The surface this nanobody covers on the plasmid stabilization system protein ParE, from the Chryseobacterium group, consists of two helices and a neighboring strand. Acidic side chains line the helices, with hydrophobic ones among them. Every structure and outcome described here is computed, and none comes from a binding experiment.

The target sequence is: MIRVEITEEAQQDIDNIEEFLLQNWNERVLLNFYDKLENAITILESGKVFFEKYEDTKYRKFLLTKHNTMICDLRADVLYVLRIINNFQNPDDNYESISK

The starting nanobody is: QVQLVESGGGLVQAGGSLRLSCAASRRASRAIGMAWFRQAPGKEREFVAKINRSGSRTTYGDSVKGRFTISRDNAEYLVYLQMDSLKPEDTAVYYCAADWGSFSAIAPEDFNYWGQGTQVTVSS

Residues are numbered sequentially along each chain, without an antibody numbering scheme. Initially, the binder's CDR1 reaches target D15 and E18, CDR2 lies against L31, Y34 and E38, and CDR3 meets Q11, I14, E38 and E45. Each candidate is compared with the template, the best design so far.

The first candidate is S54G+G101T+Y113I. Binder S54 in CDR2 rests on target L31, while G101 and Y113 in CDR3 only graze I41 and Q11, respectively. Under these mutations, predicted affinity moves sharply downward. No reliable binding position emerges, and the loss cannot be assigned to any one change.

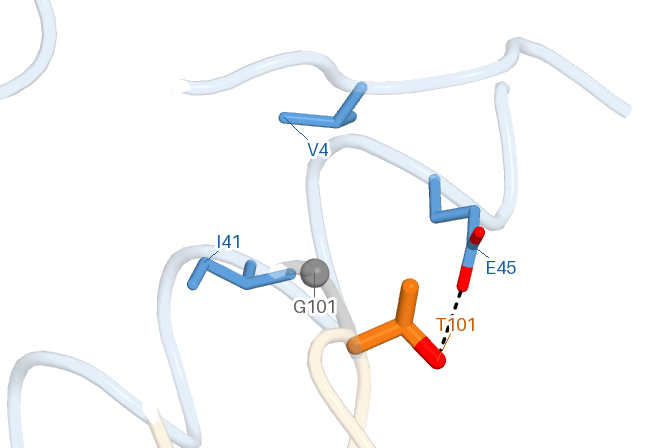
G101T near target V4, I41 and E45, with the old side chain gray, the new one orange and target residues blue. Each close-up shows one of several predicted models, with close polar atoms joined by dashes; the text counts only contacts that most of the models share.

In R26S+I32M+S56A, binder R26 has no lasting contact, I32 in CDR1 lies against target L37 and E38, and S56 brushes D35. Incorporating the three is expected to reduce affinity greatly. The binder's placement becomes uncertain. Position 32 has the most contact to lose, but its effect is not isolated.

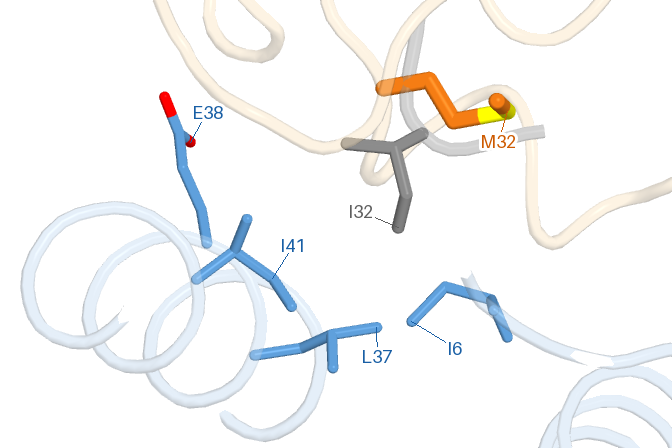
I32M with target I6, L37, E38 and I41.

S102Y replaces a CDR3 serine that hydrogen bonds to target E45. The substitution reduces predicted affinity for the target. The complex is not modelled with confidence; an aromatic ring may be too large for this spot between helix and strand.

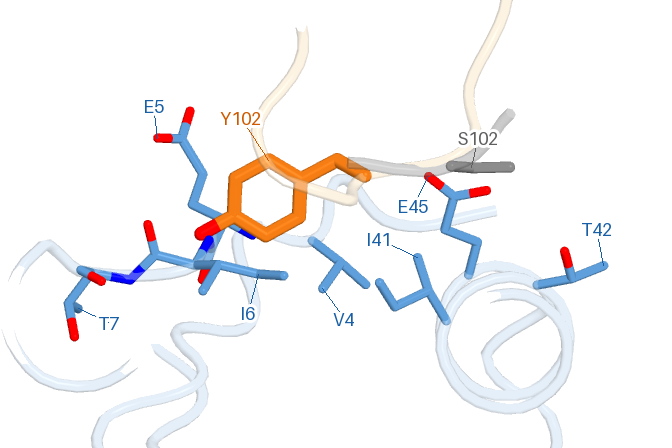
S102Y, overlaid on the template's pose, with target V4, I6, I41 and E45.

I32L+N52Q+F103I changes a residue in each loop. All three originals touch target E38, N52 through a hydrogen bond, and I32 also touches L37. Under this combination, computed affinity moves upward, and the candidate becomes the template. Binder L32 now meets Y34 and L37, Q52 leans on E38 without the hydrogen bond, and I103 adds contact with I41 and a backbone hydrogen bond to E45. Binder R53 and S54 gain helix contacts, although R27 loses its salt bridge to D15. A better fit along the helix probably explains the gain, which belongs to the set as a whole.

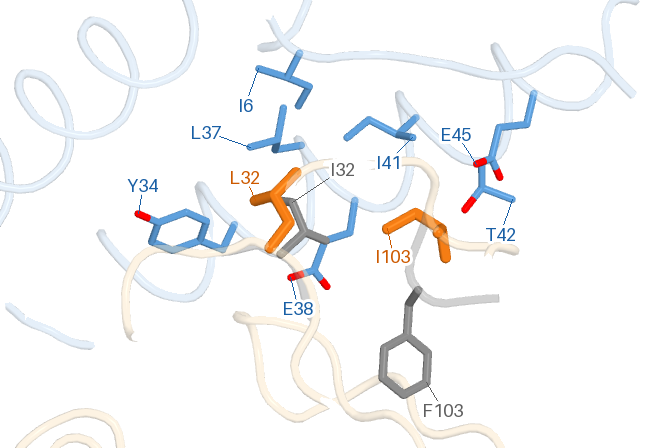
I32L and F103I with target Y34, L37, E38, I41 and E45.

R53W alters a CDR2 arginine that forms a salt bridge with target E18, lies against Y34 and hydrogen bonds to E38 through its backbone. Incorporating it is predicted to reduce affinity. Tryptophan keeps the Y34 and E38 contacts and reaches L30 and L31, but the added hydrophobic contact apparently cannot replace the charge pair.

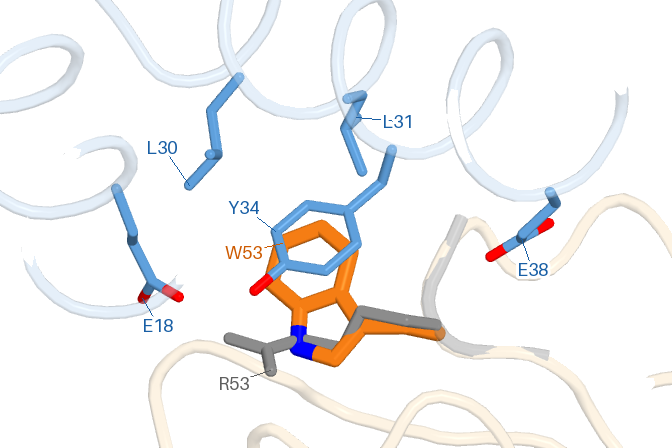
R53W with target E18, L30, L31, Y34 and E38.

R53I puts a shorter, branched side chain in place of the same E18 partner. This substitution lowers modelled affinity. Again the Y34 and E38 contacts survive and the salt bridge goes, which points to charge as the missing property.

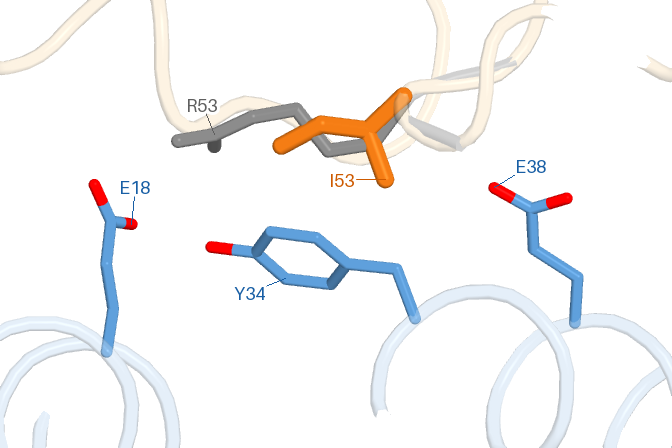
R53I with target E18, Y34 and E38.

G101A adds a methyl group to a binder glycine that now skims target V4. Under G101A, predicted affinity stays about level, and the template is kept. Alanine finds no steady partner, suggesting that glycine's flexibility is dispensable and a methyl group offers little.

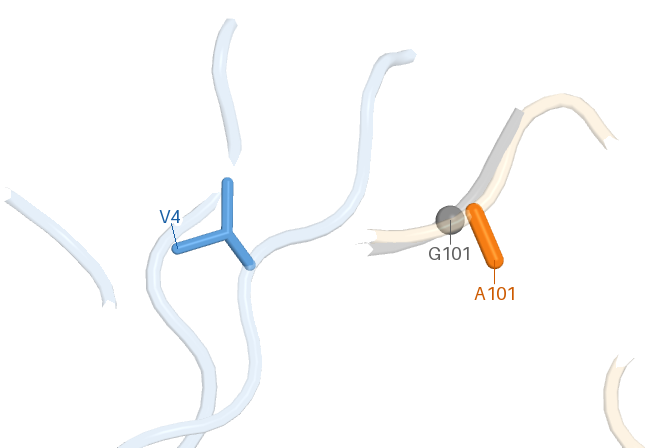
G101A beside target V4.

I103T introduces a hydroxyl where the binder's isoleucine contacts target E38 and I41. Incorporating it is expected to leave affinity essentially unaltered, and isoleucine stays. Threonine retains those contacts and adds hydrogen bonds to T42 and E45, while binder W100 leaves I14. Polar groups give up bonds to water on binding, so the new bonds may bring little net benefit.

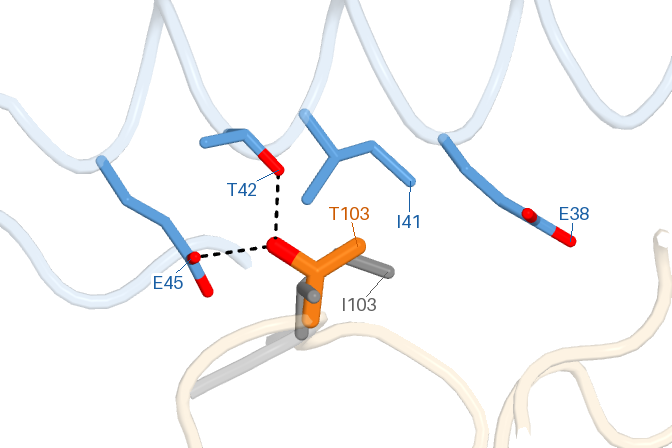
I103T with target E38, I41, T42 and E45.

G101R places a long, charged side chain at the glycine beside target V4. The substitution greatly enhances predicted affinity and is carried into the template. The backbone of R101 hydrogen bonds to that of I6 in the target's strand. Elsewhere, binder R27 regains D15, R30 settles against E18 and S56 bonds to D35, while W100 loses contact with I14. The gain may come from the strand pairing and this wider adjustment. The contacts do not explain why arginine suits the position, since it sits near the like charge of target R3.

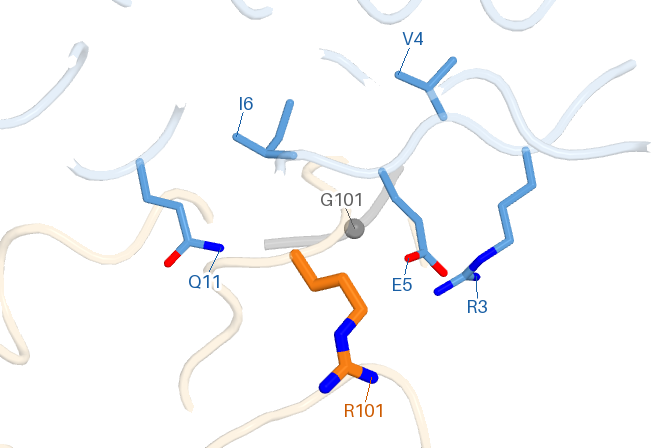
G101R with target R3, V4, E5, I6 and Q11.

Next comes R57T+I103F+D110N. Binder R57 forms salt bridges with target D35 and E38, I103 touches E38 and I41, and D110 pairs with R3. Under these mutations, computed affinity falls steeply. No dependable complex is obtained, plausibly because charge pairs disappear from both CDR2 and CDR3, although the bulkier phenylalanine may contribute.

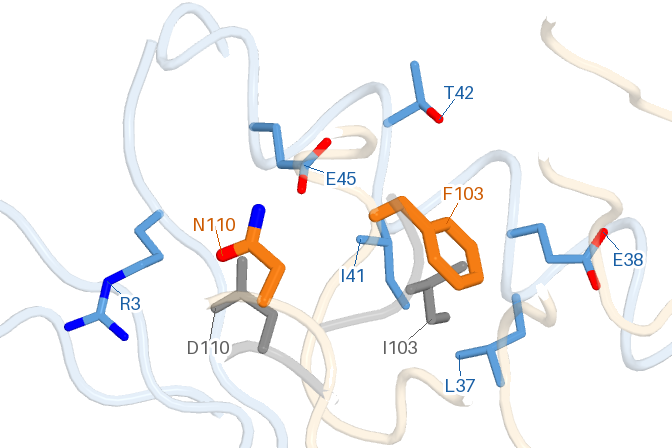
I103F and D110N with target R3, E38, I41 and E45.

R27E+R30L+L32M reworks CDR1, where R27 pairs with target D15, R30 pairs with E18 and E19, and L32 now touches I6. Incorporating the set is predicted to cut affinity severely. The binder's position is unresolved. Removing positive charges and adding a negative one opposite an acidic helix is a likely cause.

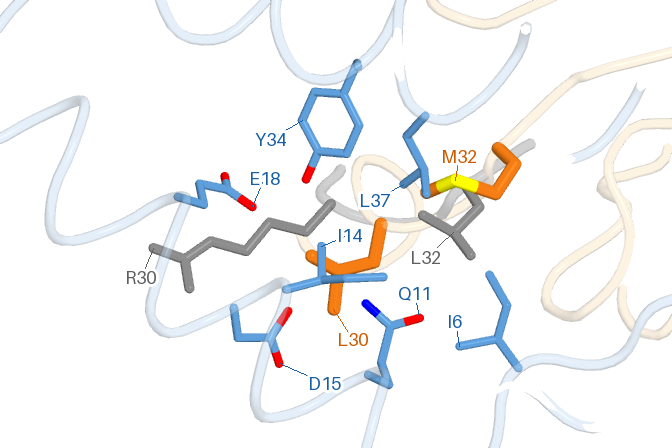
L32M and R30L with target I6, I14, D15, E18 and Y34.

In R26K+R101Y+S104G, the binder's R26 has a salt bridge to target E19, R101 makes the backbone bond to I6, and S104 hydrogen bonds to E45. The substitutions strongly reduce modelled affinity. K26 has no steady partner and G104 scarcely reaches E45, while Y101 keeps the I6 bond and contacts E8. The strand pairing evidently does not suffice, and the lost polar contacts may matter.

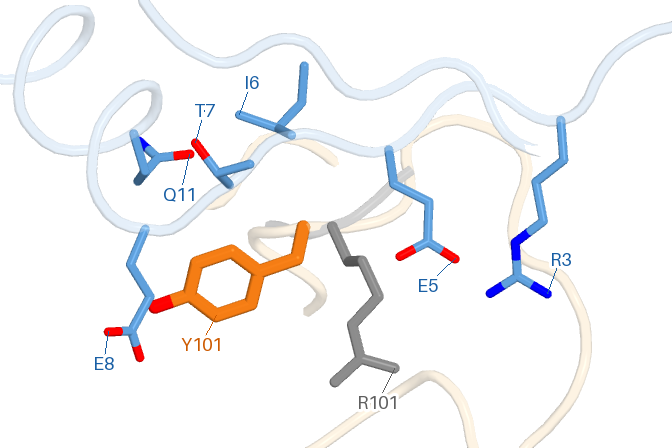
R101Y with target R3, E5, I6 and E8.

R30S+S54H+R101L changes the binder arginine facing target E18 and E19, the serine nestled against Y34, D35 and E38, and the arginine bonded to I6. Under this combination, predicted affinity drops far below the template's. The placement is unreliable. Histidine may crowd the helix, but the loss of either arginine could also be responsible.

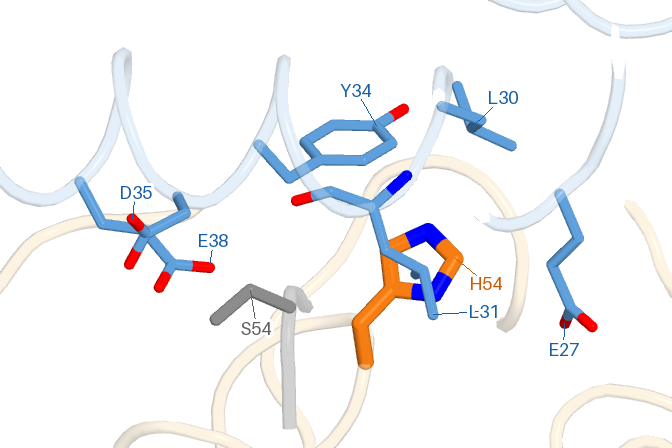
S54H, overlaid on the template's pose, with target L31, Y34, D35 and E38.

R26D+Q52N+R53W involves the binder's contacts with target E19, E38 and E18, respectively. Incorporating these mutations is expected to reduce affinity greatly. No trustworthy arrangement results. R53W is already unfavorable alone, and an aspartate near E19 could add repulsion.

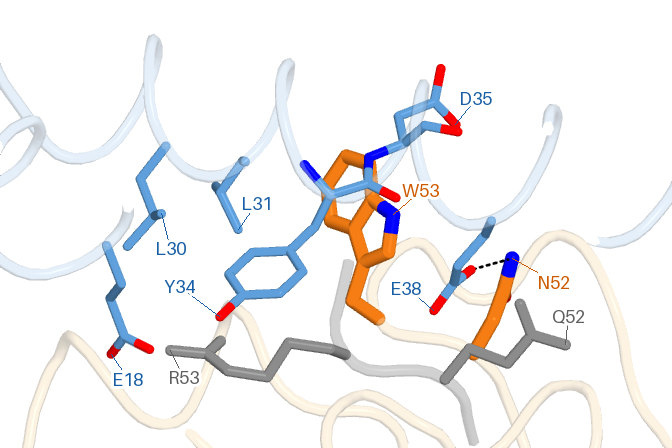
R53W and Q52N with target E18, Y34, D35 and E38.

In R30W+S56G+I103F, binder R30 pairs with target E18 and E19, S56 hydrogen bonds to D35, and I103 rests against E38 and I41. These substitutions sharply reduce computed affinity. The model cannot place the binder securely, perhaps because large rings arrive as polar contacts are removed.

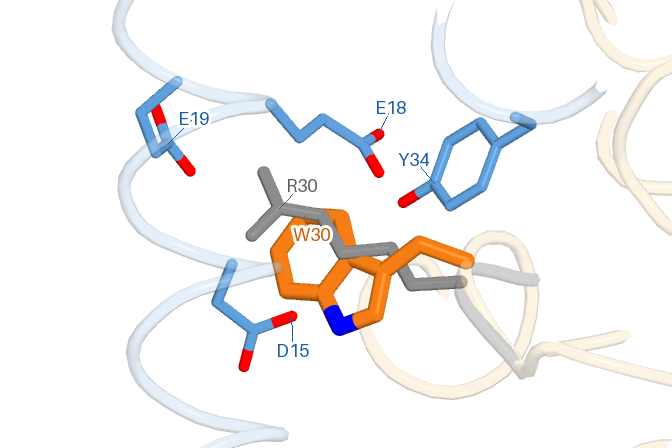
R30W, overlaid on the template's pose, with target D15, E18, E19 and Y34.

R27Y+R53Y+R57N replaces binder arginines paired with target D15, with E18, and with D35 and E38, respectively. Under these mutations, predicted affinity moves far downward. The complex is poorly defined, consistent with a need for positive charge that neutral polar groups cannot meet.

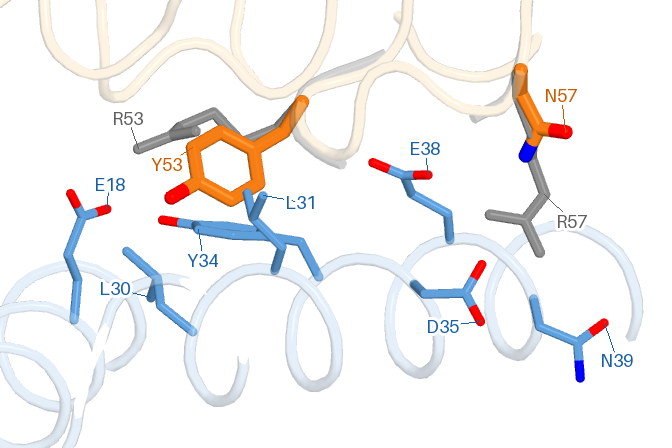
R53Y and R57N, overlaid on the template's pose, with target E18, Y34, D35 and E38.

S56Y+S102T+A105S alters the binder serine bonded to target D35, a serine now just brushing R3 and V4, and an alanine with no steady contact. Incorporating them is predicted to boost affinity, and this candidate becomes the template. Y56 lies against D35, T102 lightly touches the strand as well as I41 and E45, and S105 remains free. Binder L32 gains I14, and I103 trades E38 for I6. Closer hydrophobic packing may be the reason, though no single mutation can be credited.

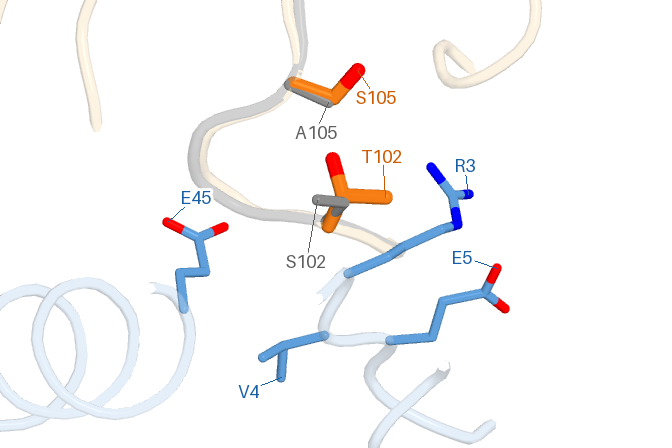
S102T and A105S with target R3, V4, E5 and E45.

Q52S+R53W+R101S changes the binder glutamine on target E38, the arginine paired with E18, and the arginine that touches E5 and bonds to I6. The substitutions greatly reduce modelled affinity. S52 gains a hydrogen bond to E38 and W53 reaches L30 and L31, but the salt bridge from position 53 is gone and S101 lacks the I6 bond. These losses probably outweigh the additions.

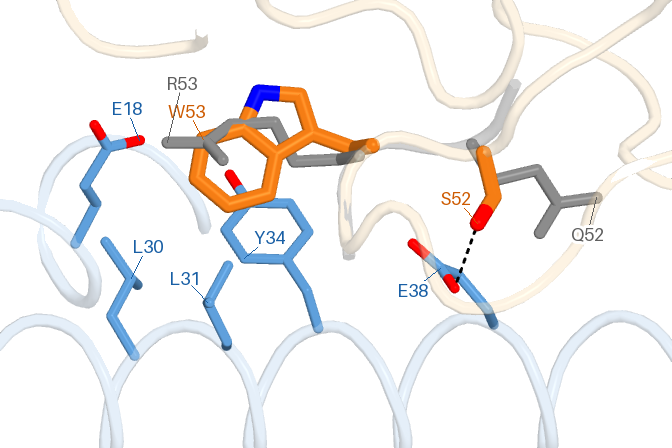
R53W and Q52S with target E18, L30, L31, Y34 and E38.

R53H exchanges the binder arginine spanning target E18 and Y34 for histidine. Under R53H, predicted affinity moves downward. Histidine preserves the Y34 and E38 contacts but makes no salt bridge. Being shorter and mostly uncharged at neutral pH, it seems to share the limitation of tryptophan and isoleucine.

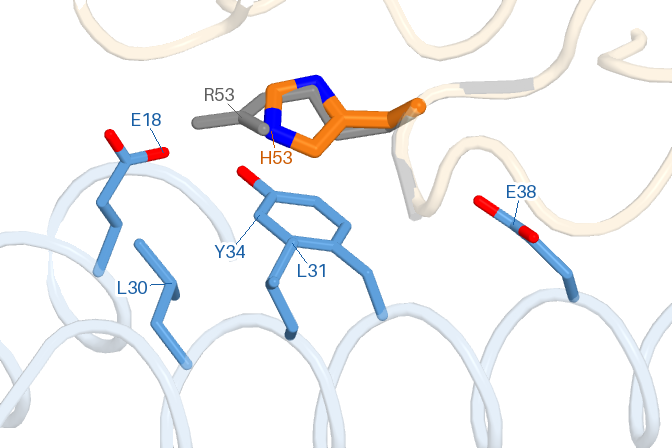
R53H with target E18, Y34 and E38.

The best design overall carries I32L+N52Q+F103I, G101R and S56Y+S102T+A105S. Its interface is modelled with confidence, and its predicted affinity is far above that of the starting nanobody.

Its sequence is: QVQLVESGGGLVQAGGSLRLSCAASRRASRALGMAWFRQAPGKEREFVAKIQRSGYRTTYGDSVKGRFTISRDNAEYLVYLQMDSLKPEDTAVYYCAADWRTISSIAPEDFNYWGQGTQVTVSS

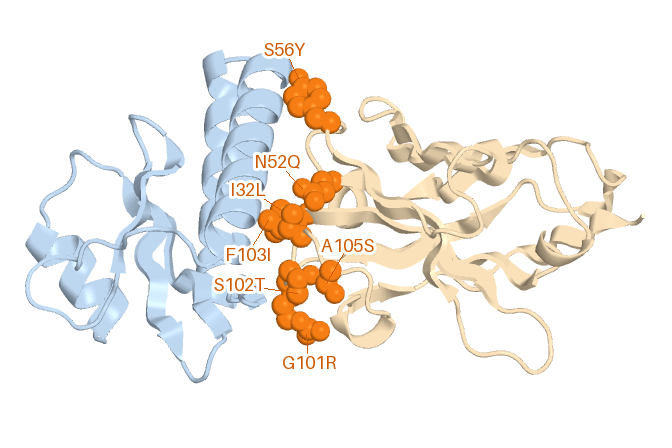
The final complex, with the target pale blue, the binder pale orange and side chains that differ from the start as orange spheres.

Against this target, the predictions favor positive charge facing the acidic helices. The clearest case is binder R53, which pairs with E18 while lying against Y34. Binder R27, R30 and R57 serve D15, E18 and the D35/E38 patch, though their support comes only from combined mutations. Near the strand, arginine is preferred at binder position 101, with its backbone bonded to target I6, and D110 complements target R3.

The favored designs fill the hydrophobic patch of target I6, I14, Y34, L37 and I41 with medium-sized side chains, L32 and I103, and threonine is tolerated at 103. They keep small hydroxyl-bearing residues at binder positions 54, 102 and 104, with Q52 on E38 and Y56 on D35. The predictions argue against tyrosine at 102, acidic residues in CDR1 opposite the acidic helix, and trading an arginine's salt bridge for extra hydrophobic contact.